# Designing a nanobody against a SAM-dependent methyltransferase

The target is a SAM-dependent methyltransferase from Candidatus Epulonipiscium sp.

Target sequence: MELSRRLQAIADEVSKGSAIADIGTDHGYVPIYLYKKNQITKGIAMDIGKGPIERAQNNIKAYGAADVIETRQSDGVSKLKVGEVDTLIIAGMGGLLICKILERRPDILLTIDRLILQPQRDEEILRHFLHASGFRIIKEQILKEEGHFYVIITAIPGKEQYKHNVEYLFGKLLIDEKNPILKEYISYKLEEYDKILHNLSNQKTPRAEERKIEVQQERGMYKEALQWFLLEYN

Starting nanobody, numbered sequentially along the chain: DVQLQASGGGSVQAGGSLRLSCVASQNIDSDYNMGWYRQVPGSQRERVALIRNDVTAYAGSVEGRFTISRDNAKNSIYLQMNNLKPEDSAVYYCRALNSREYWGQGTQVTVSS

Folding the sequences together gives this model.
Amino acid sequence: MELSRRLQAIADEVSKGSAIADIGTDHGYVPIYLYKKNQITKGIAMDIGKGPIERAQNNIKAYGAADVIETRQSDGVSKLKVGEVDTLIIAGMGGLLICKILERRPDILLTIDRLILQPQRDEEILRHFLHASGFRIIKEQILKEEGHFYVIITAIPGKEQYKHNVEYLFGKLLIDEKNPILKEYISYKLEEYDKILHNLSNQKTPRAEERKIEVQQERGMYKEALQWFLLEYN
Amino acid sequence: DVQLQASGGGSVQAGGSLRLSCVASQNIDSDYNMGWYRQVPGSQRERVALIRNDVTAYAGSVEGRFTISRDNAKNSIYLQMNNLKPEDSAVYYCRALNSREYWGQGTQVTVSS
């Protein structure tokens, strides 16, 4: 079995001997891959939809993984029992939804050793949530596939607070390592903001002036992040 | 940086009890994710019990028989193991997780039928 680059990067974050829940599993591929690598002692492939659960069940059976991996229809983690797993995988969801899923069961969240999260958006909100929830971000990855950027965040219990807002917006660890894919993303966004500002400069309404100020503030944060790439960090 | 010293293992007949202790080299406060793990030769380690901010969790196989507790004044956690079964025989390890993962050396528990 081969995973996409995105799913492979997620699977690689799972510690050997983990008991995992894969939230929004869709096909069950990540738990099955980890089973075949003898990386997990237990897997729970979870999804809110009946279709994804049936697909995951069929795949688990086809790979002979049913003694280690079960499926469970669930709205997020609502059907997890406290202590059943030590690792949560939540991928392919908006960051705000990920926060809401975790907020609903703080009893479960306090029993988790490792969070492996792939937000499709709202990464800033998710990073703030993790810090407010007693998690430290120990690794971030950013991937580019077919014109789309994907961020993967790995967190463990611990106290952490970032000093600058751009670190929450773009990921302190990606900035610190001068990640070339993050730099590419920031540069792309700065070009987009320049085009928006140019178009707004042709409009003379009060609403256009308000929007221009908002866009300038957003652009300023991206510009600050790019300047951090010019500094030497060690 | 945090060193953990586990003790309290030994041999006991089925139905018996043991109390494991784990002492940390520095202060462990309530937000440390502290746990007991066990390992049988040829198998992977499994989490048996966990405590963080007074929330406890147990593996299903030990729920109702094992109790994890914390004494922050002594920088210690404990595992009270009651009604022991032969399948509980393993090397038991304590673990502390706060920004980093720290492991103690194991202590052997052997339960004879």

All structures and binding outcomes here are computed, and none is measured.

## N98F/S99N

Benchmarked against the starting design, N98F/S99N ranks higher for predicted binding. In the binder's CDR3, Asn98 only grazes the target, whereas Phe98 rests against the target's loop residues Gly158 and Lys159. Asn99 keeps serine's backbone hydrogen bonds to target Arg136 and Pro157, adds one to the Lys159 backbone, and lies against Arg136 and Gly158. Either mutation could explain the gain, and both carry forward as the running best.

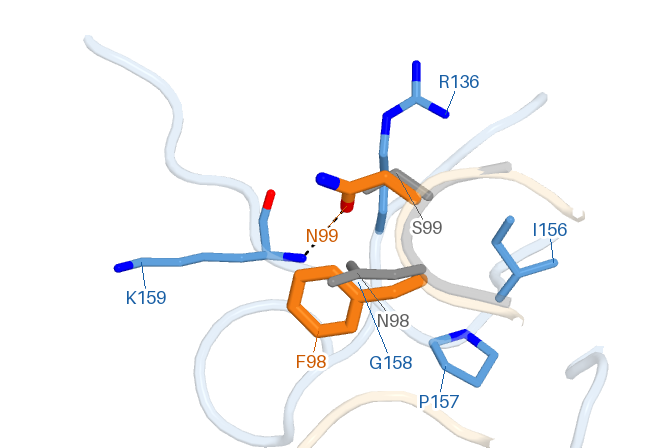
N98F/S99N near target Arg136 and Pro157 to Lys159, with old side chains gray, new ones orange and target residues blue. These views use one predicted model apiece and draw its polar contacts as dashes; the discussion ignores those that don't recur across predictions.

## R52I/L97F

Relative to the running best, R52I/L97F greatly weakens the predicted association, and no reliable binding pose emerges. Arg52 in CDR2 touches target Leu110 and Pro157 and hydrogen-bonds to the Gly134 backbone, a bond isoleucine's side chain cannot make. Leu97 in CDR3 fits against target Asp113, Ile156 and Pro157, where phenylalanine may be too bulky.

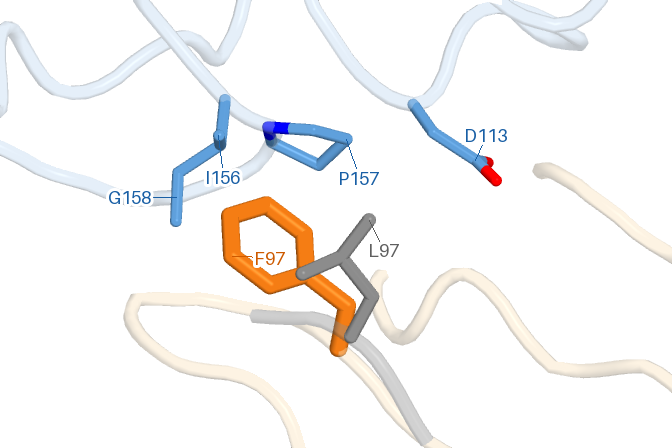
L97F laid onto the earlier pose, beside target Asp113, Ile156 and Pro157.

## L97V/N99S

L97V/N99S is expected to bind far more weakly than the running best. The binder cannot be placed with confidence, so explanations are tentative. Valine may fall short of leucine's contacts with target Asp113, Ile156 and Pro157, while serine probably forfeits asparagine's bond to the Lys159 backbone.

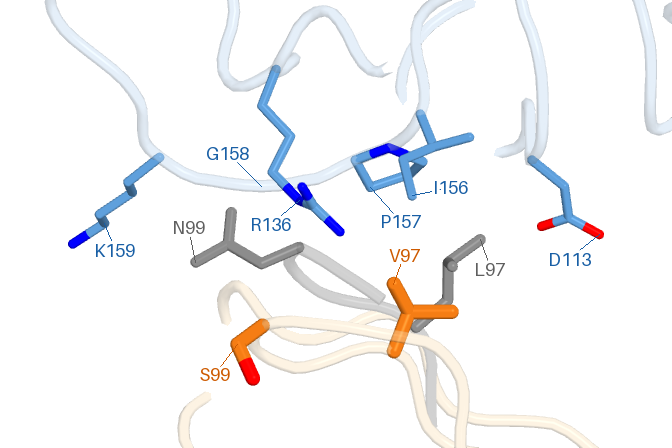
L97V/N99S beside target Asp113, Arg136, Pro157 and Lys159.

## N33L/N53R

Compared with the running best, N33L/N53R ranks higher for predicted binding. In CDR1, Leu33 trades asparagine's hydrogen bond to target Asp113 and contact with Pro157 for packing against Asp113. In CDR2, Arg53 lies against Leu110 on a target helix, which Asn53 scarcely reaches. Better packing may outweigh the lost bond, though neither mutation is tested alone. This variant becomes the running best.

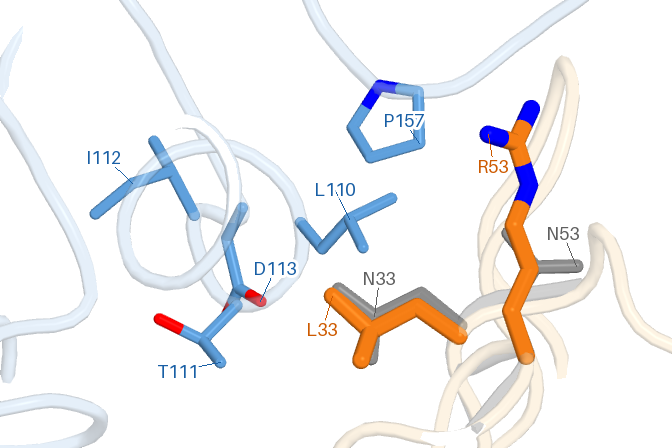
N33L/N53R beside target Leu110, Asp113 and Pro157.

## S30D/T56I

S30D/T56I leaves the predicted association about unchanged, so the running best stays. CDR1 position 30 makes no lasting contact as either residue, and CDR2 position 56 loses only a glancing touch on target Val82. Elsewhere, binder Leu33 leaves target Asp113 and binder Glu101 brings a like charge near it, without evident net cost.

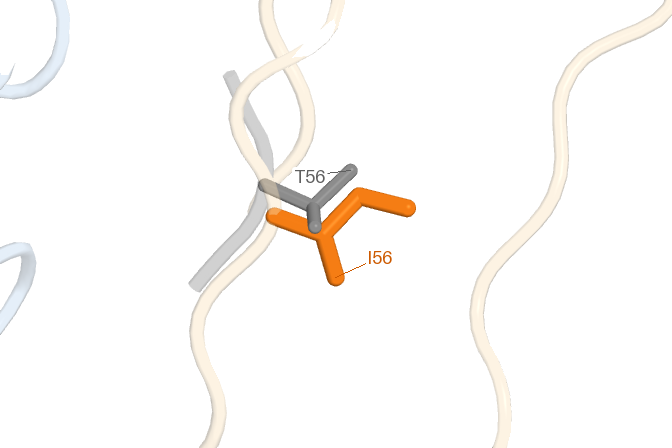
T56I, with no target residue close enough to draw.

## V55F/N99W

V55F/N99W is expected to bind far more weakly than the running best, and it yields no trustworthy pose. Val55 in CDR2 touches target Leu110, while binder Asn99 fits against target Arg136 and Gly158. Large rings may crowd either site, but there are no new contacts to confirm this.

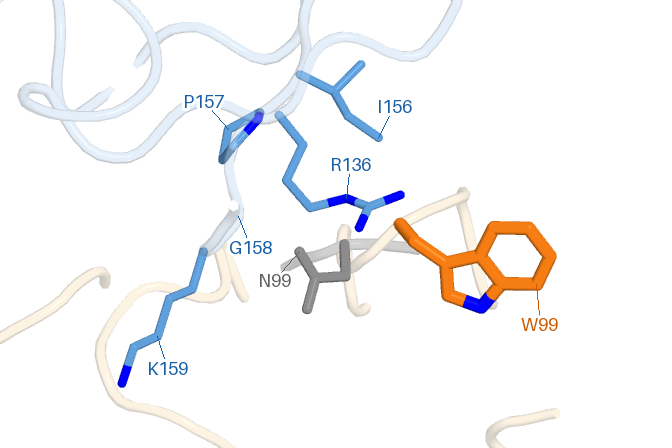
N99W beside target Arg136 and Ile156 to Lys159.

## L50S/N99Y

Against the running best, L50S/N99Y ranks lower for predicted binding. In CDR2, the small, polar Ser50 loses most of leucine's contact with target Thr111. Binder Tyr99 retains the hydrogen bonds to target Arg136, Pro157 and Lys159, but leans on Lys159 instead of Gly158. Either packing change may be costly, even with a hydrogen bond gained between binder Tyr37 and target Asp113.

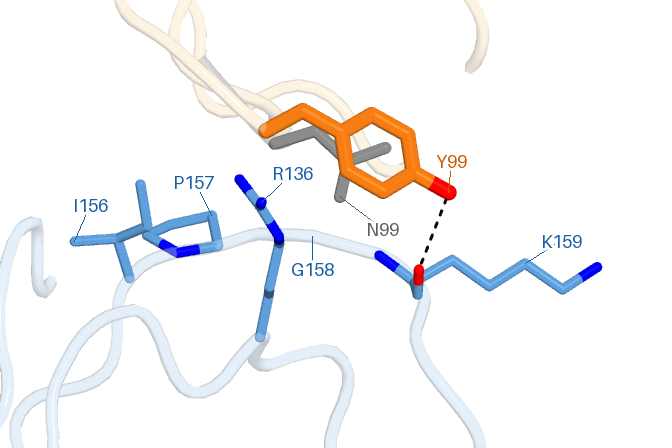
N99Y beside target Arg136 and Ile156 to Lys159.

## F98V/R100L

Relative to the running best, F98V/R100L sharply weakens the modelled association. In CDR3, Val98 keeps contact with target Lys159 but loses Gly158, and Leu100 loses arginine's faint touch on Ile156. The pose shifts: binder Asp29 and Asp31 gain salt bridges to target Lys159, while framework Arg47 loses its bridge to Asp113. The new charge pairs apparently do not compensate.

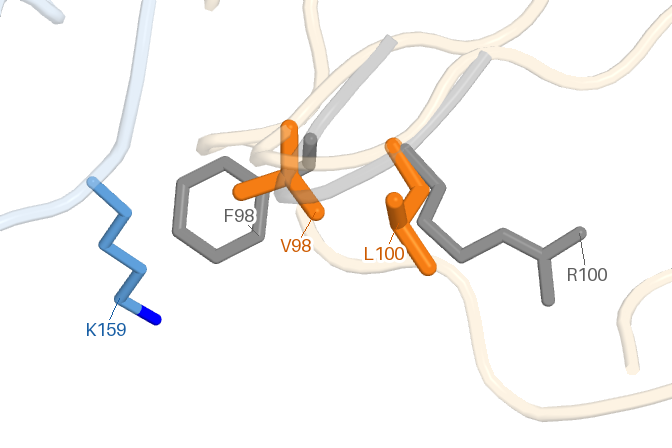
F98V/R100L near target Lys159, with the old binder laid onto the new pose.

## F98N/N99S

F98N/N99S, which restores the starting CDR3, is predicted to bind far more weakly than the running best. Binder Asn98 makes a backbone hydrogen bond with target Lys159 but lacks the ring's packing, and Ser99 merely brushes that lysine. Binder Asp29 gains a salt bridge to it, yet the reversal supports the value of Phe98 and Asn99 as a pair.

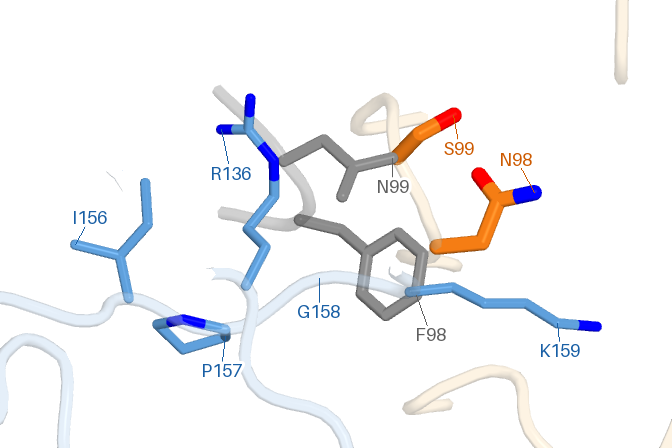
F98N/N99S beside target Arg136 and Ile156 to Lys159.

## L50I/L97K

Benchmarked against the running best, L50I/L97K ranks far lower for predicted binding, with no dependable pose. Lysine could in principle pair with target Asp113, but Leu97 offers a nonpolar surface to both Asp113 and Pro157, and burying a charge there may be costly. Isoleucine's different branching could also disturb the fit at target Thr111.

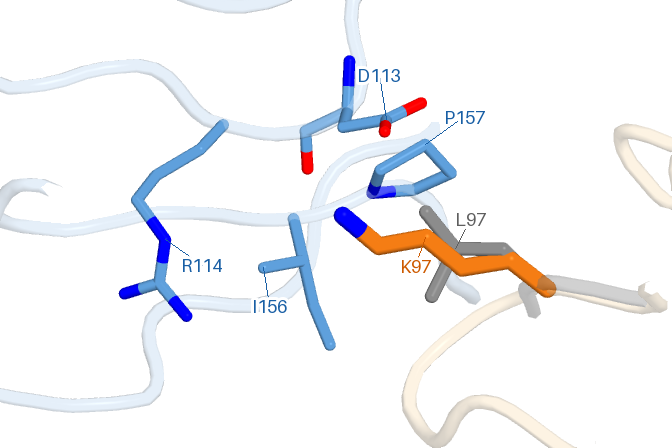
L97K laid onto the earlier pose, beside target Asp113, Arg114, Ile156 and Pro157.

## F98S/N99H

Relative to the running best, F98S/N99H greatly weakens the predicted association. Binder Ser98 has only a backbone hydrogen bond with target Lys159 in place of the ring's packing, and His99 loses asparagine's hydrogen bonds. The pose shifts, separating binder Leu33 from target Asp113 and binder Arg53 from target Leu110. This CDR3 pair may therefore help position the other loops.

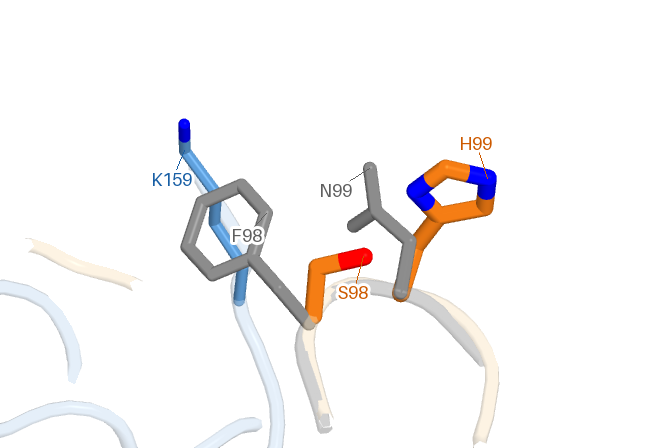
F98S/N99H near target Lys159, with the old binder laid onto the new pose.

## L50N/R52M

L50N/R52M is expected to bind far more weakly than the running best, and its placement is uncertain. Asparagine puts a polar group where binder Leu50 meets target Thr111. Methionine might still cover target Leu110, but cannot donate arginine's hydrogen bond to the Gly134 backbone. Either change could be responsible.

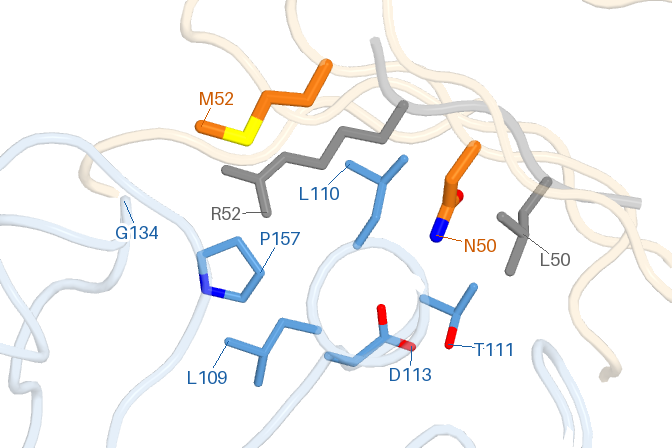
L50N/R52M beside target Leu110, Thr111 and Gly134.

## L33Y/R53F

Compared with the running best, L33Y/R53F ranks far lower for predicted binding. In a shifted pose, binder Tyr33 touches target Leu110, Gly134 and Pro157 and hydrogen-bonds to the Ser133 and Gly134 backbones. However, binder Phe53 loses Leu110, and binder positions 33, 95 and 97 all give up their hold on target Asp113. One residue's gains seem to come at its neighbours' expense.

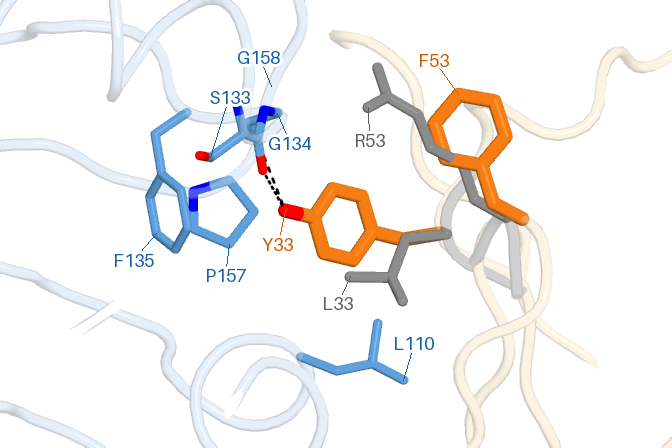
L33Y/R53F near target Leu110, Ser133, Gly134 and Pro157, with the old binder laid onto the new pose.

## L33Q/F98H

L33Q/F98H leaves the modelled association about level with the running best and is not carried forward. Binder Gln33 replaces leucine's packing with hydrogen bonds to target Asp113 and the Ile112 backbone. Binder His98 keeps a ring against target Gly158 but loses Lys159. Both mutations may be tolerated, or their effects may cancel.

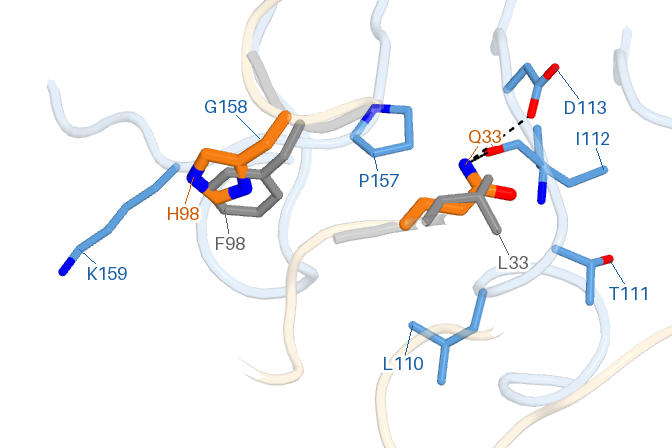
L33Q/F98H beside target Ile112, Asp113, Gly158 and Lys159.

## R52K/N99V

R52K/N99V is predicted to bind far more weakly than the running best, and no convincing complex emerges. Lysine keeps arginine's charge but may lack the reach or geometry to bond with target Gly134. Valine's side chain cannot reproduce asparagine's hydrogen bond to the target's Lys159 backbone.

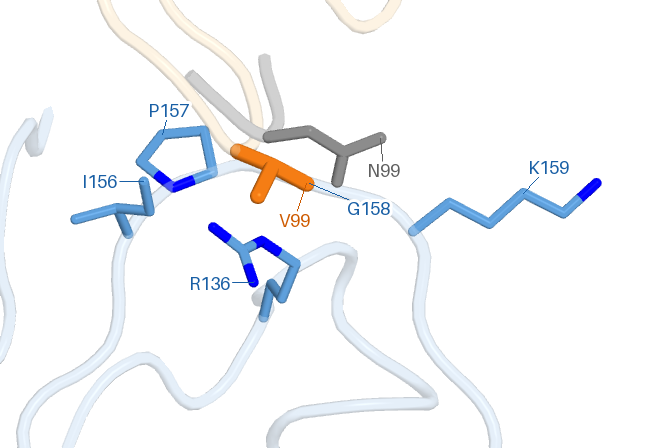
N99V laid onto the earlier pose, beside target Arg136 and Ile156 to Lys159.

## The final design

The overall best carries N33L/N53R/N98F/S99N. It ranks far above the start for predicted binding, with a confidently modelled interface.

Final sequence: DVQLQASGGGSVQAGGSLRLSCVASQNIDSDYLMGWYRQVPGSQRERVALIRRDVTAYAGSVEGRFTISRDNAKNSIYLQMNNLKPEDSAVYYCRALFNREYWGQGTQVTVSS

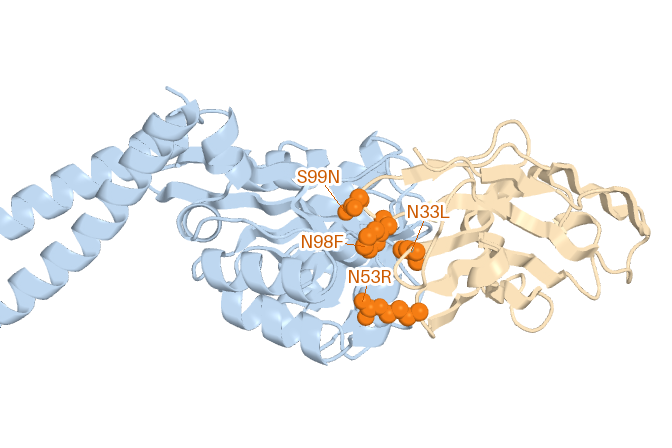
The final complex, with the target pale blue, the binder pale orange and the mutated side chains as orange spheres.

## What this target wants from a binder

The predictions favor surrounding target Asp113 with salt bridges from binder Arg47 and Arg95 and packing from Leu33 and Leu97. At the target's helix, they favor binder Leu50 against Thr111, and binder Arg52, Arg53 and Val55 against Leu110. Arg52 also bonds to the target's Gly134 backbone, while the binder's small Ala57 meets target Val82.

Along target Arg136 and Pro157 to Lys159, they favor an aromatic ring at binder position 98 and a hydrogen-bonding asparagine at 99. Histidine at 98 is comparable when paired with glutamine at 33.

Because mutations come in pairs, warnings about single positions are tentative. Still, the predictions argue against replacing binder Leu50, Arg52, Leu97 or Asn99, removing the ring at 98, or gaining new contacts at the expense of those around target Asp113.